The target is a PIN domain-containing protein from Thermococcus, possibly a single domain of it: MDSSVLLNVIFETELTERAVKLISLAEYPVISETVIDECVYVTLRRKASRKGVRSIYDLKRFLKREEGKALIRESNEDVLSVVASYGMEVVKDPDVFLALSLAERYGLLLHDAKILGSMVENGIRKLVTLDRDFEGIPLIEVIKENKNGE

The starting design is a 71-residue minibinder: RPRRSSYGPYLRERGGTQPDLALYYFAELIRRGFSERAIARVFRFARHLFRELGNPEAVRELERIYRAYLQ

Predicted starting complex, target first:
């Protein structure tokens, strides 16, 4: 499970219905520690931006205050509530040397290669994502919605 | 060496399903003192999922847990 899907559920965008349908295609949805990390970070950045805290410097200072710590808790809870709602099994990040190798081989940023590495280590071949970065990787099948109406 | 999450493999080995894991998480979030907003969100989304799966037993259990939480 990639962060692009969860973020659209968390923020209830125009893509939320599509994201929910994609999650529903998985009989046993799984999510990696790296994906949770990304979701929490993006959620926190968006919530902070709505409070006028946009630069990383200002964010780091804001997070040291009690209001900032409360926003961290809120962001953590938003992400974990989605994971819990859909019964997603949390899997560990991969061996770092596998992730580094996959990044080099397929031209991926390391956080994407860690997602792929977790899939390889757990025998998972189907990736649910709204992101195109994983297209064309022979190790996996990118899951797309079925247009037949459900 | 790779490993699955401590909850998912446990539930599958004991015959657990996705609704069972979601129900386990729901009760666990309540026990851990998550905010009322977070608990309500899980209830809403999980209930929708269980209905889409055609699992009224999971819906009833979710509602039972939530009613006890609200008391």
């Amino acid at each position: 499970m990639d962060s692009s899907v969860l973020l659209n559920v968390i923020f209830e965008t125009e893509l939320t219905e599509r994201a929910v349908k994609l999650i529903s295609l998985a009989e046993y949805p799984v999510i990696s520690e790296t994906v949770i990390d990304e979701c929490v970070y993006v959620t926190l950045r968006r919530k902070a931006s709505r409070k006028g805290v946009r630069s990383i410097y200002d964010l780091k200072r804001f997070l040291k205050r009690e209001e900032g710590k409360a926003l961290i808790r809120e962001s953590n809870e938003d992400v974990l509530s989605v994971v819990a709602s859909y019964g997603m099994e949390v899997v560990k990040d991969p061996d770092v040397f596998l992730a580094l190798s996959l990044a080099e081989r397929y031209g991926l940023l390391l956080h994407d290669a860690k997602i792929l590495g977790s899939m390889v280590e757990n025998g998972i071949r189907k990736l649910v994502t709204l992101d195109r970065d994983f297209e064309g990787i022979p190790l996996i099948e990118v899951i797309k919605e079925n247009k037949n109406g459900e | 060496r790779p490993r699955r999450s401590s909850y998912g493999p446990y539930l599958r080995e004991r015959g657990g399903t996705q609704p069972d894991l979601a129900l386990y998480y729901f009760a666990e979030l309540i026990r851990r003192g998550f905010s009322e907003r977070a608990i309500a969100r899980v209830f809403r989304f999980a209930r929708h999922l269980f209905r889409e799966l055609g699992n009224p037993e999971a819906v009833r259990e979710l509602e039972r847990i939530y009613r006890a939480y609200l008391q």

The site centres on a target helix that carries Glu77, Asp78, Leu80, Ser81, Ala84, Ser85 and Tyr86 and leads through Gly87 into a strand bearing Glu89. Nearby lie target Val9, Ile10 and a loop containing Tyr28. The binder meets this surface mainly with its second and third helices and the loop between them.

Each effect below rests on how a computer model rates the interface it predicts, so structures and outcomes alike are calculated, not measured. All mutations are in the binder. Each variant is compared with the reference, the best design so far, and its mutations are kept only if it improves on that design.

Arg12, in the binder's first helix, lies against target Tyr28 and forms a salt bridge with target Glu89. What does R12Y do?

Prediction: The mutation is neutral. Tyr12 makes no lasting contact with the target, which suggests that the arginine's interactions contribute little.

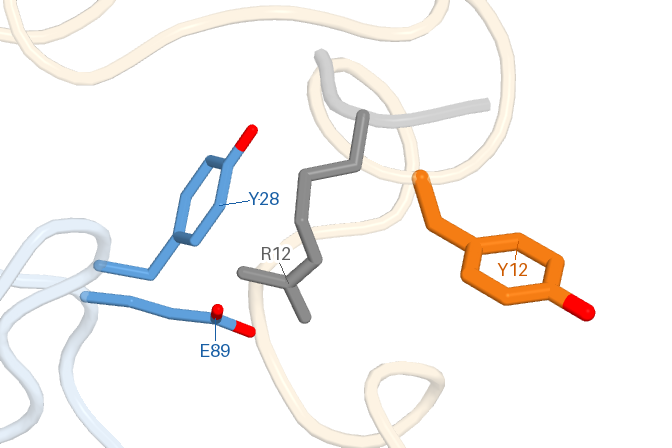
R12Y beside target Tyr28 and Glu89, with the old side chain in gray, the new one in orange and target residues in blue. Each close-up shows one of several predicted models, with close polar atoms joined by dashes; some don't hold up in repeat predictions, and the text doesn't count them.

Binder Ser5, in the opening loop, grazes target Glu89, while Leu49 in the third helix rests on target Tyr86. How does S5Y+L49P fare?

Prediction: This variant is less likely to bind, by the model. Tyr5 finds no steady partner. Pro49 touches target Tyr86 and Ser24, and binder Phe45 and His48 now reach target Val20. Proline may distort the helix, though the effects of the two mutations cannot be separated.

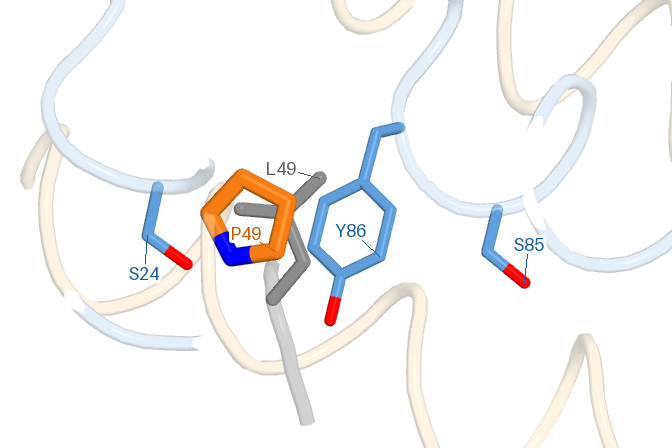
L49P with target Ser24, Ser85 and Tyr86.

Phe45, in the binder's third helix, leans on target Val9. What happens when it changes together with the lightly engaged Ser5, in S5R+F45I?

Prediction: The pair is beneficial and becomes the reference. Arg5 has no stable contact, while Ile45 sits against target Ser85 and Tyr86 instead of Val9. A smaller, branched hydrophobic side chain may fit that helix face better, although this variant alone cannot assign the credit.

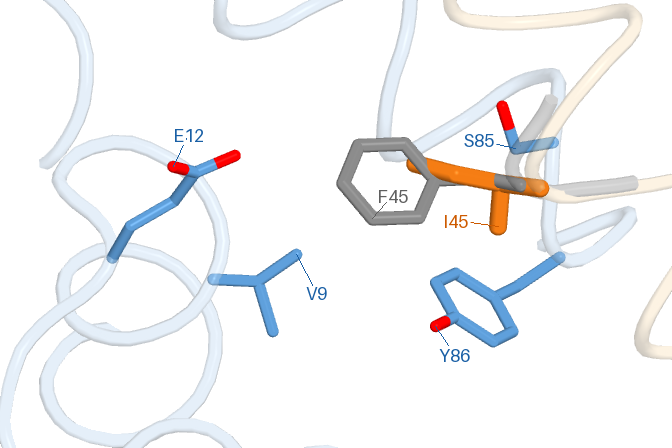
F45I with target Val9, Glu12, Ser85 and Tyr86.

In the binder's third helix, Ala38 sits against target Glu77 and Ala46 brushes target Ser85. What follows from A38M+A46E?

Prediction: The pair is strongly deleterious, and the model can no longer place the binder with confidence. Methionine may crowd the target helix, or glutamate may bring a charge into a tight space, but no reliable structure is available to check either idea.

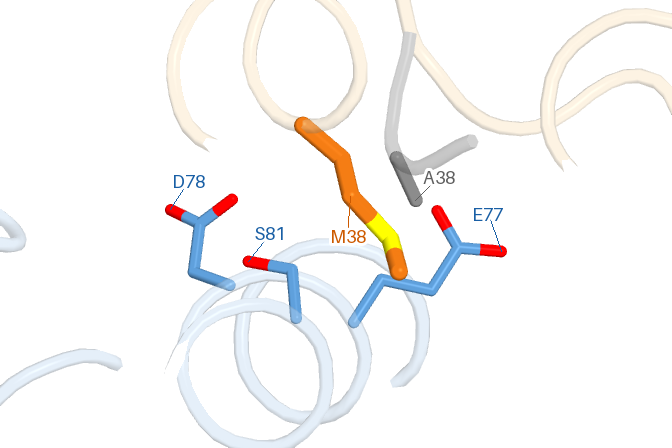
A38M with target Glu77, Asp78 and Ser81.

Leu21, in the binder's second helix, covers target Gly87 and Glu89. What is the effect of L21T?

Prediction: Binding is about as likely as before, by the model. Thr21 keeps both contacts and adds a hydrogen bond to target Tyr28, while binder Arg5 and Ser6 engage target Lys92 and Glu89, respectively. Binder Arg12 loses its salt bridge, and Tyr25 loses its hold on target Gly87 and Met88, so gains and losses may cancel.

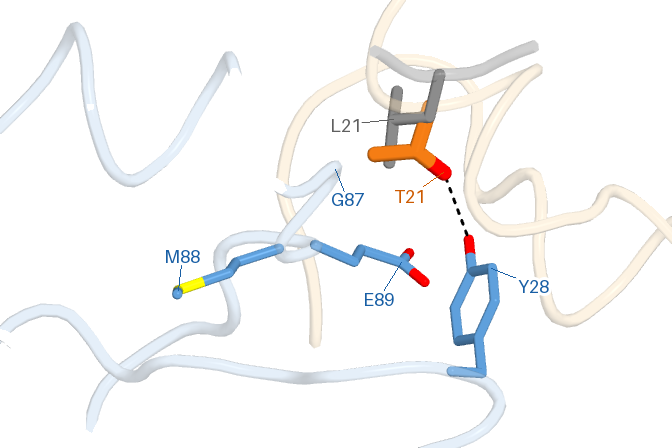
L21T with target Tyr28, Gly87, Met88 and Glu89.

Tyr10 in the binder's first helix has no regular target partner. Ser35, in the loop before the third helix, hydrogen-bonds to target Glu77 through both backbone and side chain. How does Y10F+S35D compare?

Prediction: The model makes this variant far less likely to bind. Phe10 stays unengaged, and Asp35 keeps only the backbone bond. Binder Ala38 parts from target Glu77, and Arg37 loses both its salt bridge to target Asp78 and an unfavorable approach to target Lys47. Repulsion between Asp35 and the target's glutamate is plausible, though Y10F may contribute.

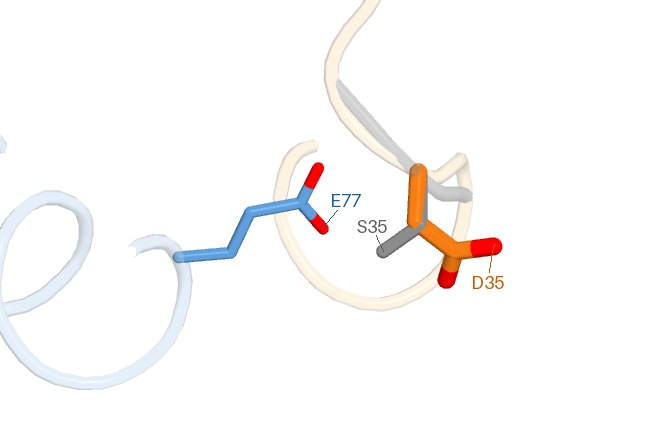
S35D beside target Glu77.

Gly16, in the loop between the binder's first two helices, makes no consistent contact with the target. What does G16I bring?

Prediction: The mutation is beneficial and joins the reference. Ile16 only skims target Tyr28, but the binder shifts. Its Leu11 now meets target Glu89, its Arg12 loses the salt bridge there, and its Arg41 trades a hydrogen bond to the backbone of target Ile10 for one to target Ser81. Replacing a flexible glycine may restrict the loop in a way that seats the binder better.

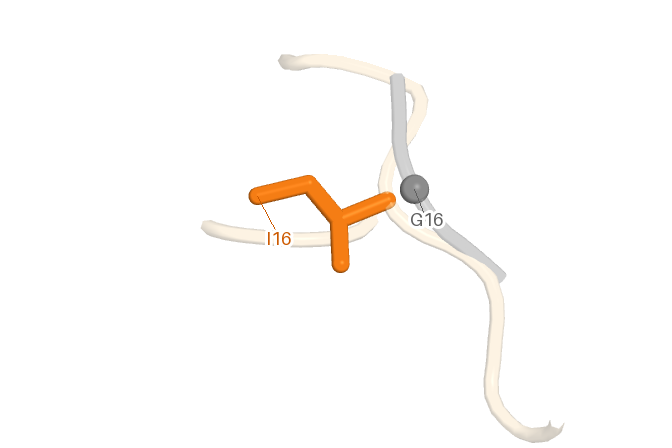
G16I, with no target residue close enough to be drawn.

Ala22, in the binder's second helix, lightly touches target Ala84, Ser85 and Gly87. How does A22S turn out?

Prediction: Binding becomes less likely, by the model, even though Ser22 hydrogen-bonds to the backbone of target Ala84 and Ser85. In so close a space, those bonds may not repay the cost of stripping water from a hydroxyl group.

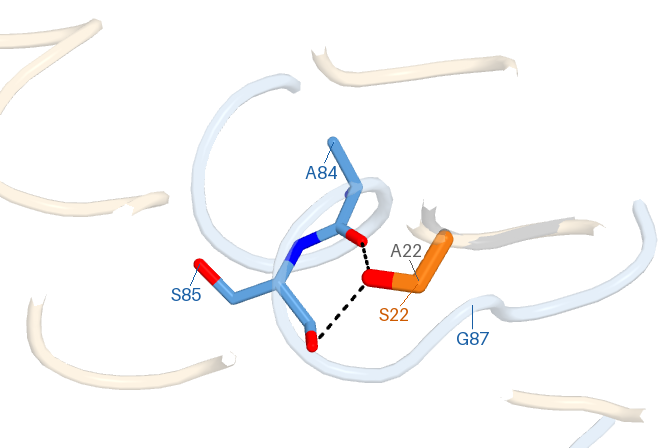
A22S with target Ala84, Ser85 and Gly87.

Glu36, early in the binder's third helix, has no persistent contact with the target. What comes of E36A?

Prediction: This mutation is beneficial and is carried forward. Ala36 makes no contact either, but the backbones of binder Tyr10 and Leu11 gain hydrogen bonds to target Glu89, while Arg41 loses its bond to target Ser81. Alanine may steady the helix, or removing a negative charge near target Glu77 and Asp78 may help. The contacts do not settle the cause.

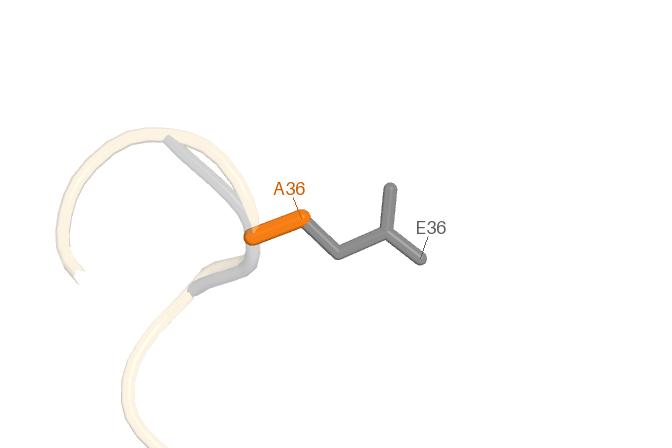
E36A, with no target residue near enough to show.

In the reference, Arg41 of the binder's third helix forms a salt bridge with target Asp78 and a hydrogen bond to the backbone of target Ile10. What does R41E do?

Prediction: The charge reversal is severely deleterious. Glu41 makes neither interaction and lies near target Glu12, and binder Arg12 loses a backbone hydrogen bond to target Tyr28. Placing a carboxylate among the target's acidic residues is the likely problem.

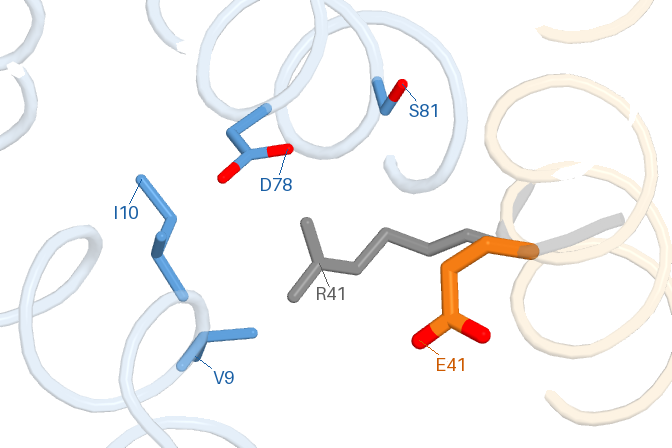
R41E with target Val9, Ile10, Asp78 and Ser81.

Arg5, in the binder's opening loop, has no settled partner on the target. What happens with R5S, which restores the starting residue?

Prediction: The reversion is neutral. Ser5 is also unengaged, and binder Ala38 slips off target Glu77. This points to F45I as the useful half of the earlier pair, although the reference has changed since then.

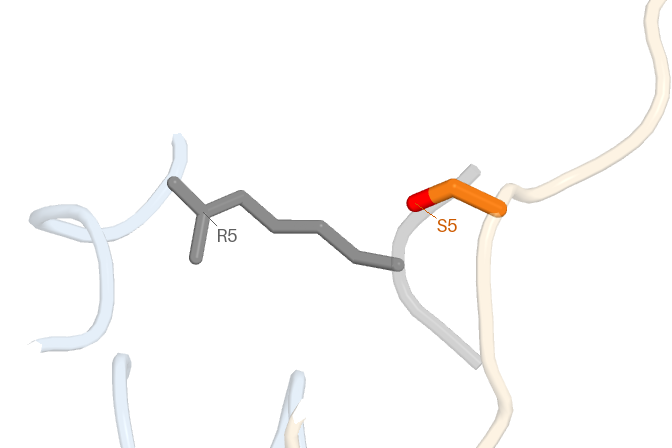
R5S, with the old binder laid onto the new pose and no target residue close enough to be drawn.

Tyr7, in the same binder loop, just reaches target Gly123. How does Y7N fare?

Prediction: The model sees little difference. Asn7 brushes target Glu121 and Asn122, and binder Ala38 again leaves target Glu77. The aromatic ring seems dispensable at this edge of the site.

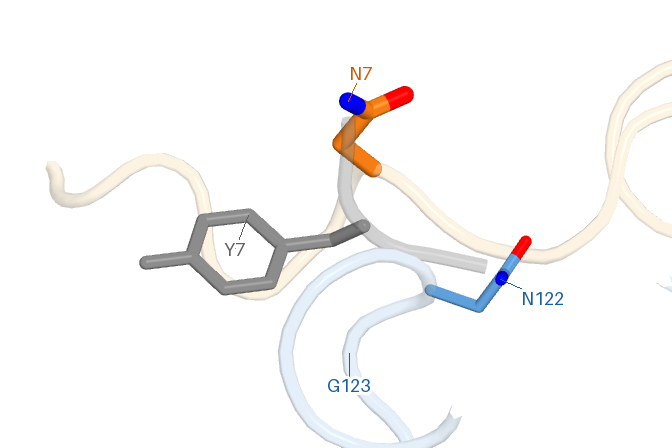
Y7N near target Asn122 and Gly123.

Tyr25, in the binder's second helix, lies over target Ala84 and Gly87 and hydrogen-bonds to the backbone of target Met88. Binder Leu49 still rests on target Tyr86. What is the result of Y25F+L49P?

Prediction: The variant is much less likely to bind, and the model finds no dependable arrangement for the complex. Phenylalanine lacks the hydrogen-bonding hydroxyl, but that bond also disappears in the neutral L21T variant. Pro49, now present in two deleterious variants, is a reasonable suspect, though it is never tested alone.

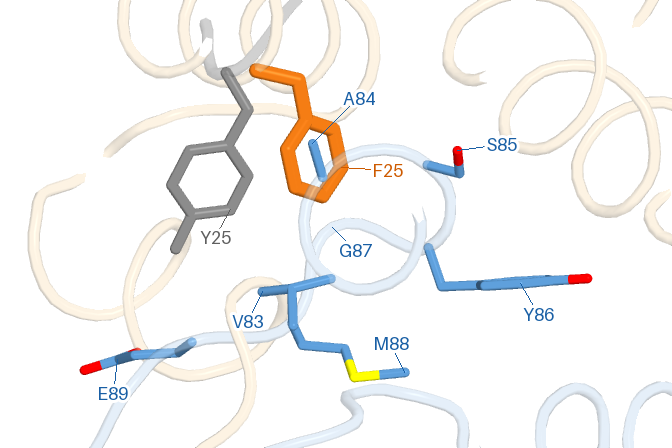
Y25F, with the variant laid onto the earlier design's pose, beside target residues Val83 through Glu89.

Pro9, just before the binder's first helix, nestles against target Val30 and Glu89. What does P9N change?

Prediction: The mutation is deleterious. Asn9 hydrogen-bonds to the backbone of target Asn122, and binder Tyr7 reaches target Lys92, but binder Tyr10 and Leu11 lose their backbone bonds to target Glu89. Proline probably provides both a nonpolar contact and the rigidity that aims the start of the helix at that glutamate.

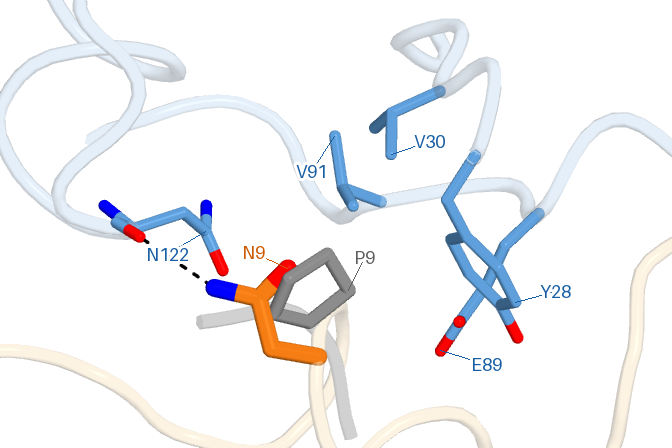
P9N with target Tyr28, Val30, Glu89, Val91 and Asn122.

Binder Arg12 now lies against target Tyr28 and hydrogen-bonds to it through its own backbone. What is the effect of R12F?

Prediction: The effect is neutral. Phe12 preserves both interactions and adds a backbone bond to target Glu89, while binder Tyr25 gains contact with target Met88. As with R12Y, the position appears to need no positive charge.

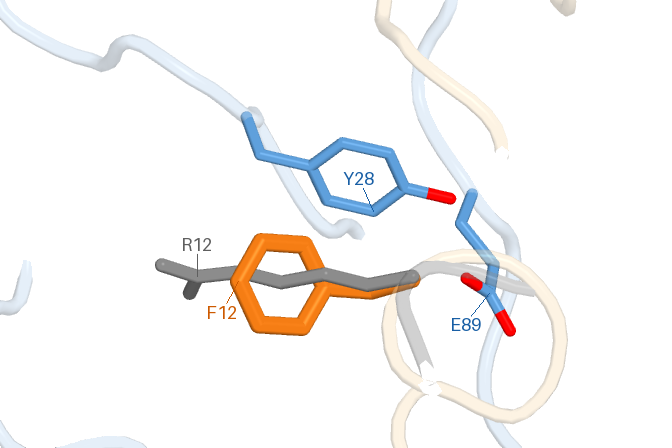
R12F with target Tyr28 and Glu89.

Leu11, in the binder's first helix, presses against target Glu89 and offers it a backbone hydrogen bond. How does L11D compare?

Prediction: By the model, this variant is less likely to bind. Asp11 disengages, binder Tyr10 and Arg12 lose their backbone bonds to the target, and binder Leu29 leaves target Ala84. New contacts from binder Arg5 and Ser6 to target Lys92 and Glu89 do not compensate. The aspartate is probably repelled by the glutamate that leucine sat against.

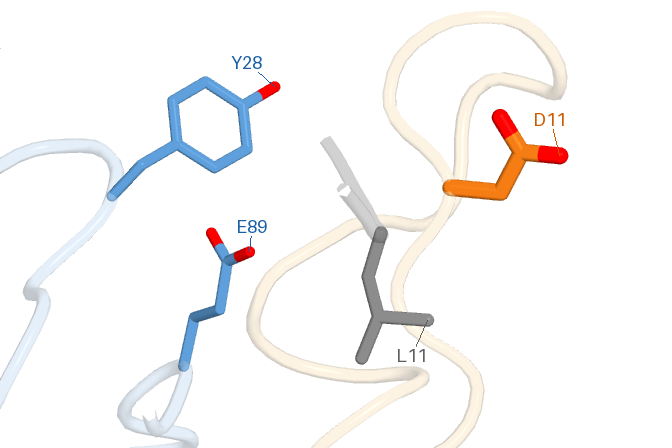
L11D with target Tyr28 and Glu89.

Binder Arg41 pairs with target Asp78 and bonds to the backbone of target Ile10. What happens with R41F?

Prediction: The exchange is neutral. Phe41 gives up both polar interactions and lies against target Ser81 and Val82, and this packing may make up for them. The result suggests that R41E suffers more from its negative charge than from the missing salt bridge.

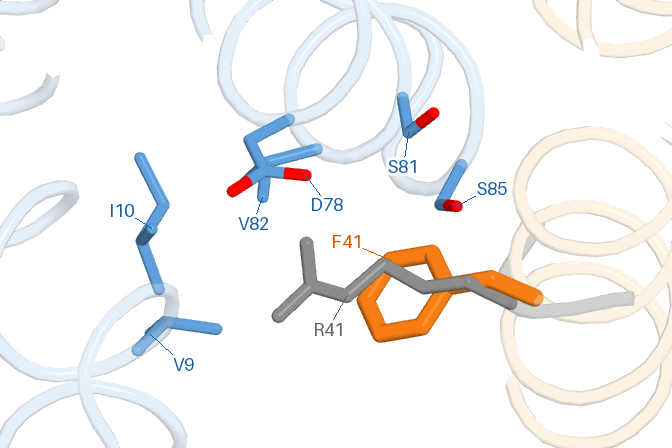
R41F with target Val9, Ile10, Asp78, Ser81, Val82 and Ser85.

Binder Ser35 holds target Glu77 through both backbone and side chain. What does S35D do by itself?

Prediction: It is deleterious. Asp35 retains only the backbone bond, and binder Ala38 loses touch with target Glu77. Replacing a hydrogen-bond donor with a like charge probably explains the loss. The drop is smaller than for Y10F+S35D, but the references differ, so the remainder cannot be assigned to Y10F.

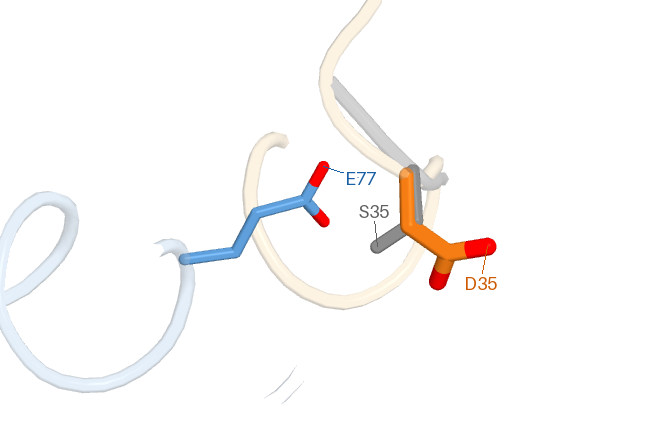
S35D as a single mutation, next to target Glu77.

Ser6, in the binder's opening loop, makes glancing contact with target Gly123. What follows from S6N?

Prediction: The likelihood of binding is essentially unchanged in the model. Asn6 grazes target Val120, Glu121 and Gly123, and binder Arg41 regains its hydrogen bond to target Ser81. Such peripheral contacts seem to count for little.

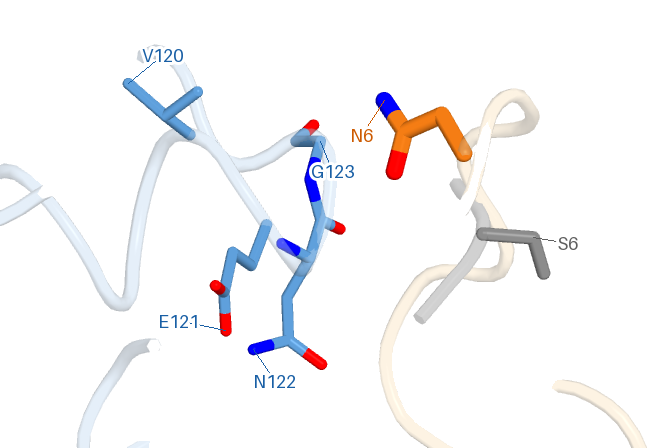
S6N with target Val120, Glu121, Asn122 and Gly123.

The best design overall carries S5R+G16I+E36A+F45I. It has a confidently modelled interface and is predicted to be far more likely to bind than the starting design. Its sequence is: RPRRRSYGPYLRERGITQPDLALYYFAELIRRGFSARAIARVFRIARHLFRELGNPEAVRELERIYRAYLQ

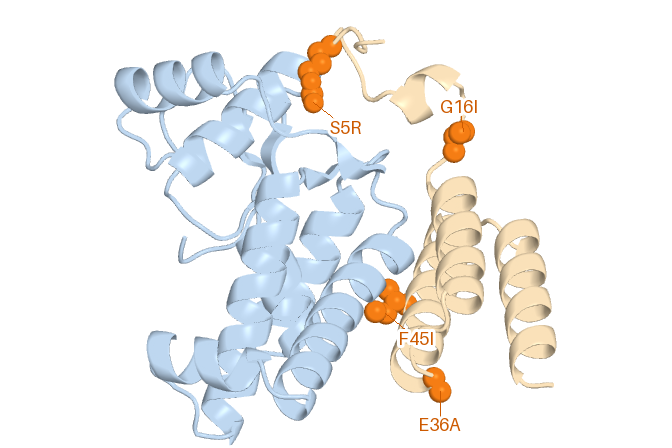
The whole final complex, with the target in pale blue, the binder in pale orange and the side chains that differ from the start as orange spheres.

The predictions favor a binder that covers the target helix from Glu77 to Tyr86 with mostly hydrophobic side chains. Binder Tyr25, Leu29, Phe34, Ala38 and Val42 form much of this surface, though none is tested alone. Isoleucine at 45 and leucine at 49 complete it at target Ser85 and Tyr86, and alanine is preferred to serine at the close-set position 22.

On either side, the model favors hydrogen-bond donors facing the target's glutamates: binder Ser35 for Glu77, and the backbone of binder residues 10 and 11 for Glu89, supported by proline at 9 and leucine at 11. Binder position 41 accepts either arginine or phenylalanine, and positions 5, 6, 7, 12 and 21 tolerate substitution. Isoleucine at 16 and alanine at 36 are favored despite making little or no side-chain contact with the target.

Above all, the predictions argue against acidic residues at binder positions 11, 35 and 41, each of which faces a target carboxylate. On the weaker evidence of paired mutations, they also discourage proline at 49 and the joint replacement of the alanines at 38 and 46 with larger side chains.